# Fitting a helical minibinder to a Nudix hydrolase domain

A tyrosine sits on a loop of the target, a Nudix hydrolase domain-containing protein, with several arginines nearby. An 84-residue minibinder meets this site mainly through its third helix.

Target sequence: MTEEAVDGAAGPSWDDGSASHRFRVVPAAYVLLRRGDEVLLQLRQGTGYRDGYWAAAAAGHVEPGESVVAAAAREAREELGLEIAPTDLRPLTVLHRGVPGGPALEQRADFFFAAEAWDGDAVLQERDKAADLRWFTLDDLPDPVVPHELHVLRALRAGAVPPIMTFGFDA

Starting binder: GPTDAEIRAKVKWYLKQVKKKAKEAIENGFEAKNLKNVISISKKGMKYIEERLLEVDDMDLRNWLTESYATINLIKQAAEKILA

The predicted pose of the binder on its target:
């Protein structure tokens, strides 16, 4: 068979790094600071995304060359002024999430950690991005909470956090 | 390229236009012309967002763009279903 376009020469490959419609999963680290049955949450403001919602007190994208554990520790330092040893960041779950009706290629892998020990006192370092920092019991979470984070917090409340969770695919 | 503020302003404009065309479609009894206008402006907004997602690094802006896309897509799909 004559190939009008030599597919092997023209087609994308999984490892060429240039595919415009390749799946790109943006990894993020979330730190759920725990104290007994309480979790520390921040009230989002001035961010342009879900402002007025409560969210995990530290979270952000993994940076190039950075492990997800390193990202979790860095975000706790940057957002709260806390030092959390990597061995004190306990893996909780990985949330594979999308948005129903969102761009098909825009998906997230959200790595949730729990921490019960750290050095320092939690103080908002980015007051233009959060209005409040407050402890809540898992049985009395505030309203509203960012929905995919609430999904994880509810599983934590129920004592049944699976190693992998999904959100926004089977709504 | 556009700044994050310019991107946000343009997407807000698209959201407003899509909602305006949807309201016009409702007011005109879902005439095919009005439904096609909804679909057309929705496709433009969705394409704009897809192109911007290739270059935006800010986590909050990316999340908002993704949800804005989903909002526009929901309206487009509703118009398509009525038109069908």
């Amino acid at each position: 068979m004559t190939e009008e376009a030599v597919d092997g020469a023209a087609g994308p490959s999984w490892d060429d790094g240039s595919a415009s419609h390749r799946f790109r999963v943006v990894p993020a680290a979330y730190v759920l600071l725990r104290r007994g049955d309480e979790v520390l949450l921040q009230l989002r403001q001035g961010t342009g995304y879900r402002d007025g919602y409560w969210a995990a007190a530290a979270a952000g994208h993994v940076e190039p060359g950075e492990s997800v554990v390193a990202a979790a520790a860095r975000e706790a330092r940057e957002e709260l002024g806390l030092e959390i040893a990597p061995t004190d960041l306990r893996p909780l779950t990985v949330l594979h999430r999308g948005v129903p009706g969102g761009p098909a290629l825009e998906q997230r892998a959200d790595f949730f950690f729990a921490a019960e020990a750290w050095d320092g006192d939690a103080v908002l370092q980015e007051r233009d991005k959060a209005a409040d920092l407050r402890w809540f019991t898992l049985d009395d979470l505030p309203d509203p909470v960012v929905p995919h984070e609430l999904h994880v917090l509810r599983a934590l409340r129920a004592g049944a956090v699976p190693p992998i969770m999904t959100f926004g695919f089977d709504a | 390229g556009p700044t994050d503020a310019e991107i946000r302003a343009k997407v807000k404009w698209y959201l407003k236009q899509v909602k305006k065309k949807a309201k016009e479609a409702i007011e005109n009894g879902f005439e095919a012309k009005n439904l096609k206008n909804v679909i057309s402006i929705s496709k433009k907004g969705m394409k704009y967002i897809e192109e911007r997602l290739l270059e935006v690094d800010d986590m909050d802006l990316r999340n908002w763009l993704t949800e804005s896309y989903a909002t526009i897509n929901l309206i487009k799909q509703a118009a398509e279903k009525i038109l069908a």

All structures and outcomes here are computed rather than measured, so real binding may differ. Each round edits the running best and is compared with it.

## The His61 strand and the Tyr49 patch

Q: What happens with L54T in the binder's second helix and M59F in its third?

A: The pair is computed to be favorable and becomes the running best. Position 54 has no steady target contact as either residue. Phe59, like the methionine before it, rests against target Gly60 and His61. Binder Arg62 now also reaches His61, while Thr66 leaves target Pro103. A rigid ring may suit the exposed backbone of a glycine, but neither edit is tested alone.

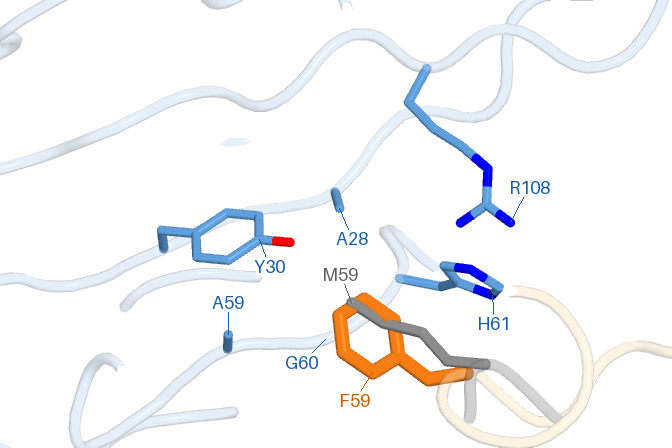
M59F near target Tyr30, Gly60 and His61, with the old side chain gray, the new one orange and target residues blue. In every panel, a dashed line is a polar contact in that particular model; some don't hold up in repeat predictions, and the text doesn't count them.

Q: How does the binder fare with K16E in helix 1 and N63E in helix 3?

A: Predicted binding is about the same, so the running best stands. Position 16 stays out of the interface. Binder Asn63 lies against target Tyr49 and hydrogen-bonds to Arg97 and Arg108; glutamate keeps the tyrosine contact and forms salt bridges with those arginines. The cost of stripping water from a charge may offset the added attraction.

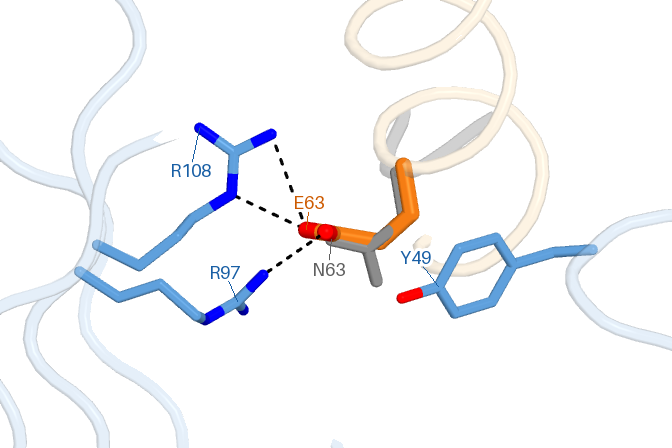
N63E beside target Tyr49, Arg97 and Arg108.

Q: What follows from R8H in helix 1 together with N63I?

A: The variant is predicted to bind far more weakly and is dropped. In the running best, binder Arg8 hydrogen-bonds to the backbone of target Gly48. The variant cannot be placed reliably, so its contacts are unknown. Histidine has less reach than arginine, and an isoleucine side chain cannot hydrogen-bond to the target's arginines, so either edit could be responsible.

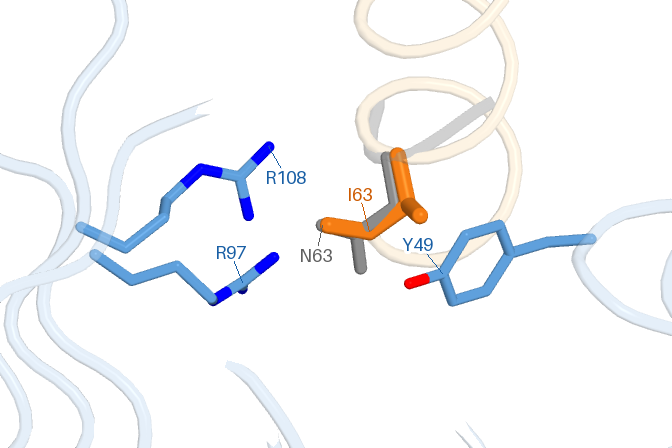
N63I laid onto the earlier design's pose, near target Tyr49, Arg97 and Arg108.

## The glycine-rich loop and the arginine pair

Q: What does A70G, farther along helix 3, do on its own?

A: It is computed to be roughly neutral and is not kept. Binder Ala70 touches target Gly101, whereas glycine only grazes the loop from Val99 to Gly102. The methyl group apparently contributes little.

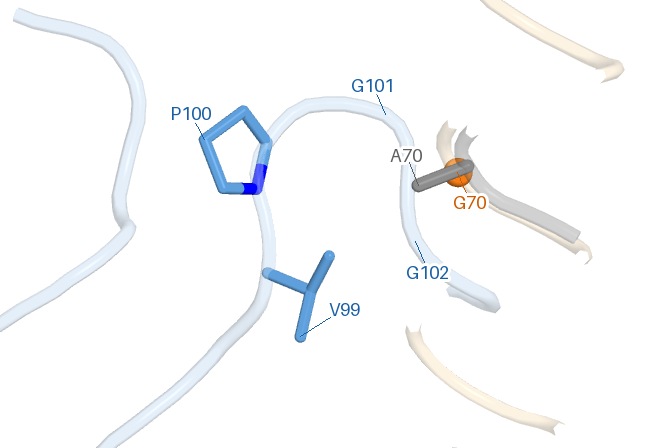
A70G opposite target Val99, Pro100, Gly101 and Gly102.

Q: How do the neighboring helix 3 edits R62L and N63S turn out?

A: They are computed to be strongly unfavorable and are discarded. Binder Arg62 contacts target His61 and forms a salt bridge with Glu106; leucine gives these up and leans on target Arg108. Ser63 still meets target Tyr49 but lacks the hydrogen bonds to Arg97 and Arg108. Losing polar partners at both positions plausibly explains the drop.

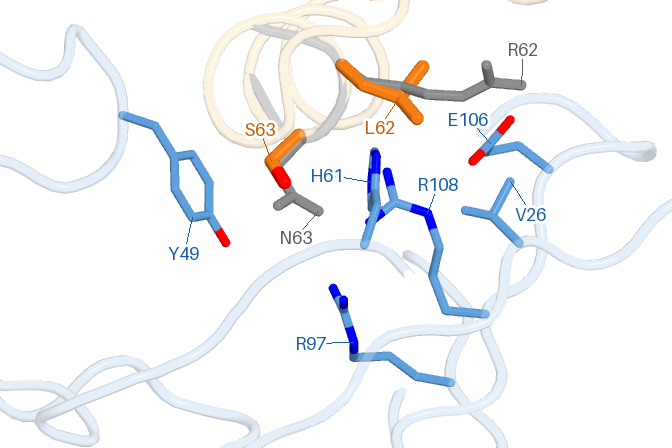
R62L and N63S among target Tyr49, His61, Arg97, Glu106 and Arg108.

Q: What is the effect of N63Q, which lengthens the side chain by one methylene?

A: The design is predicted to bind more tightly and becomes the running best. Gln63 keeps the hydrogen bond to target Arg97, adds one to Tyr49, and lies against Arg108 instead of hydrogen-bonding to it. Binder Arg62 also no longer sits close to the like charge of Arg108. This edit stands alone, so it earns the credit; the longer amide probably fits the patch better.

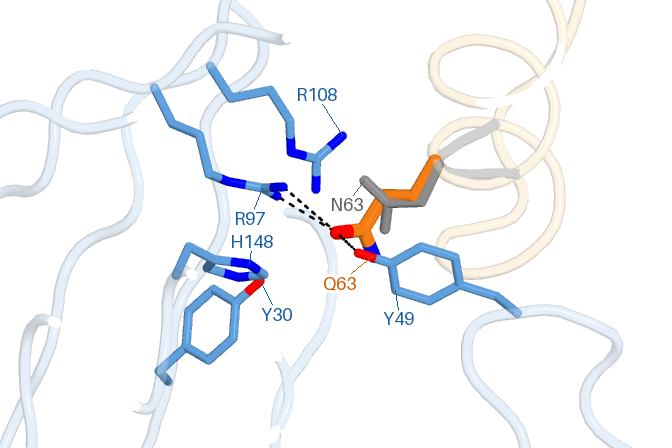
N63Q with target Tyr49, Arg97 and Arg108.

Q: What comes of Q63F with E67A, one helical turn away?

A: Predicted binding is much weaker, and the running best stays. Before the edits, binder Glu67 hydrogen-bonds to target Tyr49 and forms a salt bridge with Arg50. No trustworthy pose emerges afterward. Neither new side chain can supply the old polar bonds, a likely cause, although the edits cannot be separated.

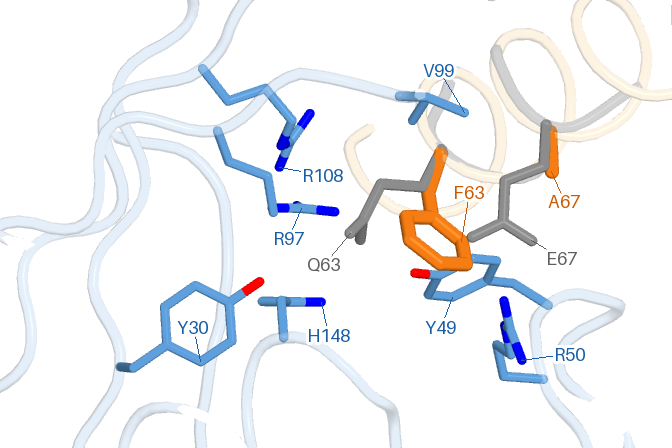
Q63F and E67A laid onto the earlier design's pose, near target Tyr49, Arg50, Arg97 and Arg108.

## The strands facing the start of helix 3

Q: How does the binder respond to F59K and R62K?

A: This combination is computed to be highly unfavorable and is set aside. In the running best, binder Phe59 nestles against target Tyr30, Ala59, Gly60 and His61, while Arg62 pairs with target Glu106. The variant's placement is uncertain. Lysine at 59 may bring charge where a ring fits, and at 62 it keeps the charge but lacks arginine's broad hydrogen-bonding group.

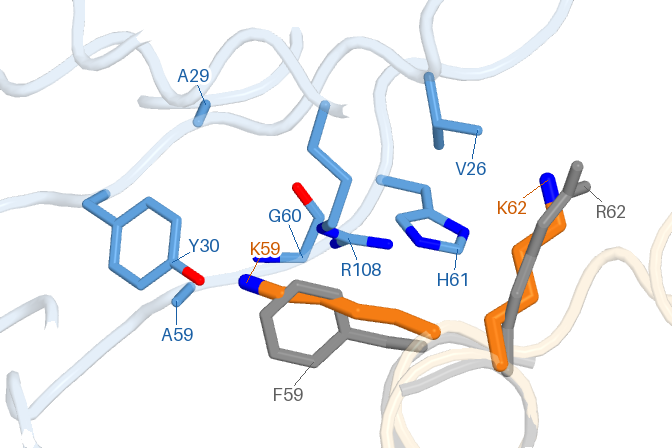
F59K and R62K laid onto the earlier design's pose, near target Tyr30, Gly60, His61 and Arg108.

Q: What about R62N combined with Q63D?

A: The variant is predicted to bind far more weakly and is not carried forward. Asn62 stays on target His61 and hydrogen-bonds to Arg108, while Asp63 forms salt bridges with target Arg97 and Arg108. However, the salt bridge to target Glu106 disappears, and binder Thr66 trades its contact there for a hydrogen bond to Arg108. The new bonds seemingly cannot repay the loss of the Glu106 pairing, the glutamine's fit, or both.

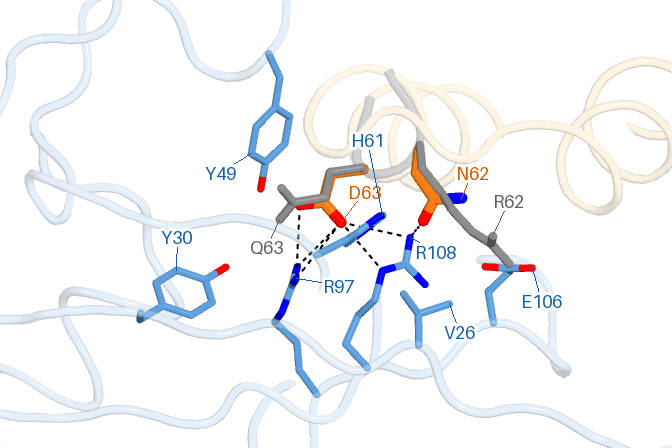
R62N and Q63D among target Tyr49, His61, Arg97, Glu106 and Arg108.

## The flanks of the interface

Q: What results from D57Y, in the loop before helix 3, together with A70G?

A: The pair is computed to be favorable and becomes the running best. Tyr57 keeps the backbone hydrogen bond that aspartate makes to target His61, and Gly70 again only brushes the target's glycine-rich loop.

Elsewhere, binder Thr54 reaches target Arg24, Thr66 moves from target Val99 to Pro103, Gln63 loses its hydrogen bond to target Tyr49, and Arg62 nears the like charge of Arg24. The earlier neutral result for A70G points toward D57Y or the combination, perhaps through a small shift in seating, but these mixed contacts give no clear explanation.

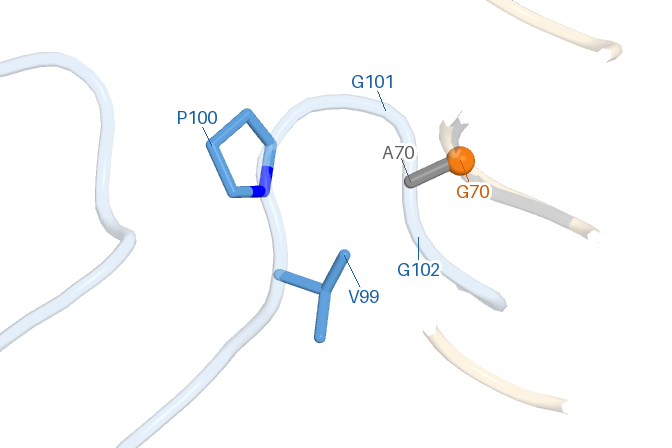
A70G with the old binder laid onto the new pose, beside target Val99 through Gly102.

Q: What does G70H do at the same helix 3 position?

A: Much weaker binding is predicted, so Gly70 stays. Histidine contacts target Val99 and Pro100 and hydrogen-bonds to the Pro100 backbone. Meanwhile, binder Thr54 loses target Arg24, and Thr66 slips from target Pro103 back to Val99. Since alanine and glycine are both tolerated, the larger ring probably nudges the binder out of position despite its local gains.

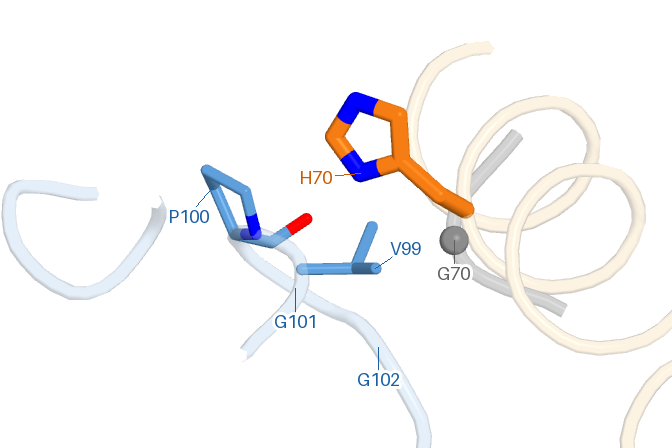
G70H against target Val99, Pro100, Gly101 and Gly102.

## Around the target's tyrosines

Q: How do E51V in helix 2 and E67D in helix 3 fare?

A: Together they are computed to be strongly unfavorable, and neither is kept. Binder Glu51 has no steady target contact, whereas Glu67 engages target Tyr49, Arg50 and Val99. The variant yields no dependable pose. Aspartate may be too short to reach those partners despite its matching charge, though valine could also unsettle helix 2.

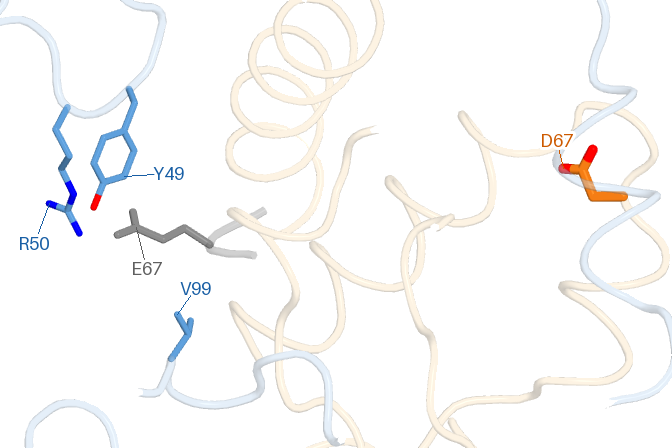
E67D laid onto the earlier design's pose, near target Tyr49, Arg50 and Val99.

Q: What happens when E51M accompanies F59Y?

A: The design is predicted to bind much more weakly, leaving the running best in place. Position 51 remains outside the interface. Tyr59 hydrogen-bonds to target Tyr30, where phenylalanine simply rests against it, and keeps target Ala59, Gly60 and His61. Binder Leu53 and Thr66 lose target Glu106, and Thr54 loses target Arg24. Making room for the hydroxyl may shift the binder, but E51M cannot be excluded.

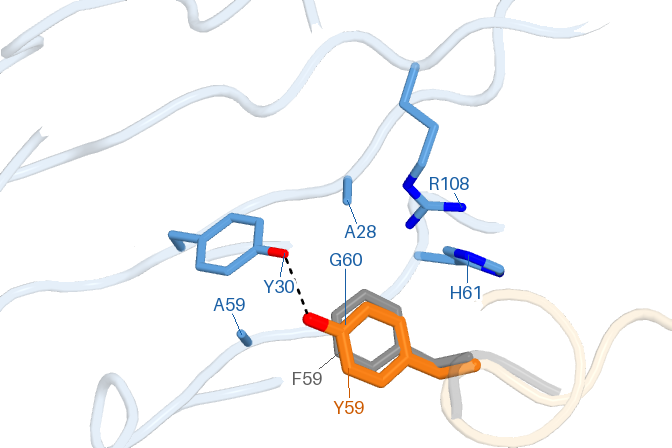
F59Y beside target Tyr30, Ala59, Gly60 and His61.

## Helix 1 and the interface rim

Q: What is the outcome of R8G with Q63N?

A: The pair is computed to be unfavorable and is dropped. Gly8 loses arginine's hold on target Gly48. Asn63 regains its hydrogen bond to target Arg108, but binder Arg62 again sits near that positive charge, and Phe59 loses target Tyr30. The result agrees with the earlier preference for glutamine, so the separate cost of removing Arg8 is unclear.

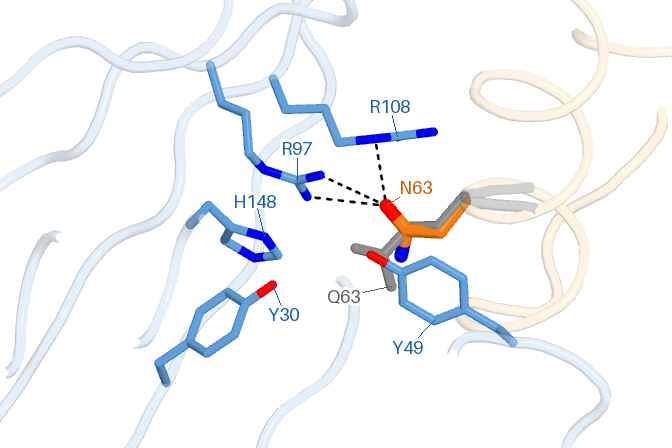
Q63N with target Tyr30, Tyr49, Arg97 and Arg108.

Q: What does W13A in helix 1 change?

A: Predicted binding is essentially unchanged, and the running best keeps Trp13. Neither side chain touches the target steadily, which probably explains why so large a change in size matters so little.

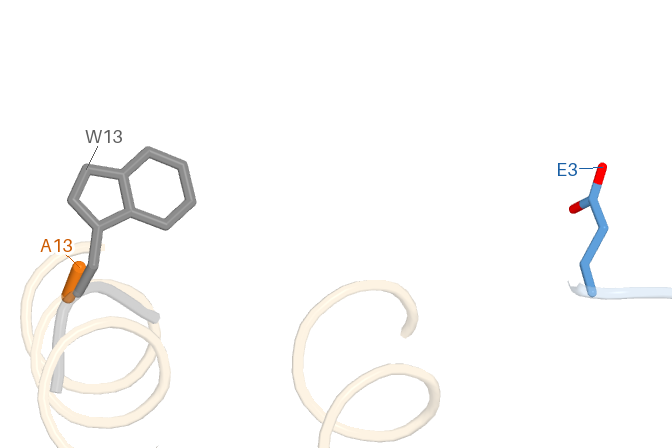
W13A with target Glu3.

## What the target wants from a binder

The best design overall carries L54T, D57Y, M59F, N63Q and A70G. It is predicted to bind far more tightly than the start, with a confidently modelled interface.

Final binder: GPTDAEIRAKVKWYLKQVKKKAKEAIENGFEAKNLKNVISISKKGMKYIEERLTEVYDFDLRQWLTESYGTINLIKQAAEKILA

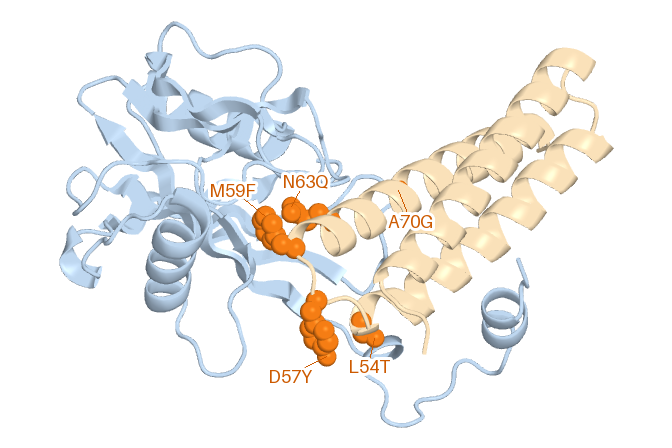
The whole final complex, with the target pale blue, the binder pale orange and side chains that differ from the start as orange spheres.

The predictions favor an interface carried by helix 3. Position 59 suits a phenylalanine ring against target Tyr30 and the Ala59 to His61 strand. Position 62 suits an arginine paired with target Glu106, and position 63 a glutamine among target Tyr49, Arg97 and Arg108. Position 67 suits a glutamate that reaches target Tyr49 and Arg50, while position 70 does best staying small. Single edits support the preferences at 63 and 70; the others are inferred from paired edits.

Around this core, binder Arg8 hydrogen-bonds to the backbone of target Gly48, Asp60 pairs with target Arg44, and Thr66, Tyr69 and Asn73 line the target's glycine-rich loop. None of these is tested alone.

The predictions disfavor bulk at 70 and designs that put lysine or tyrosine at 59, replace Arg62, make 63 hydrophobic or shorten Glu67. An added hydrogen bond or salt bridge does not by itself improve predicted binding, so each is best weighed against the contacts lost elsewhere.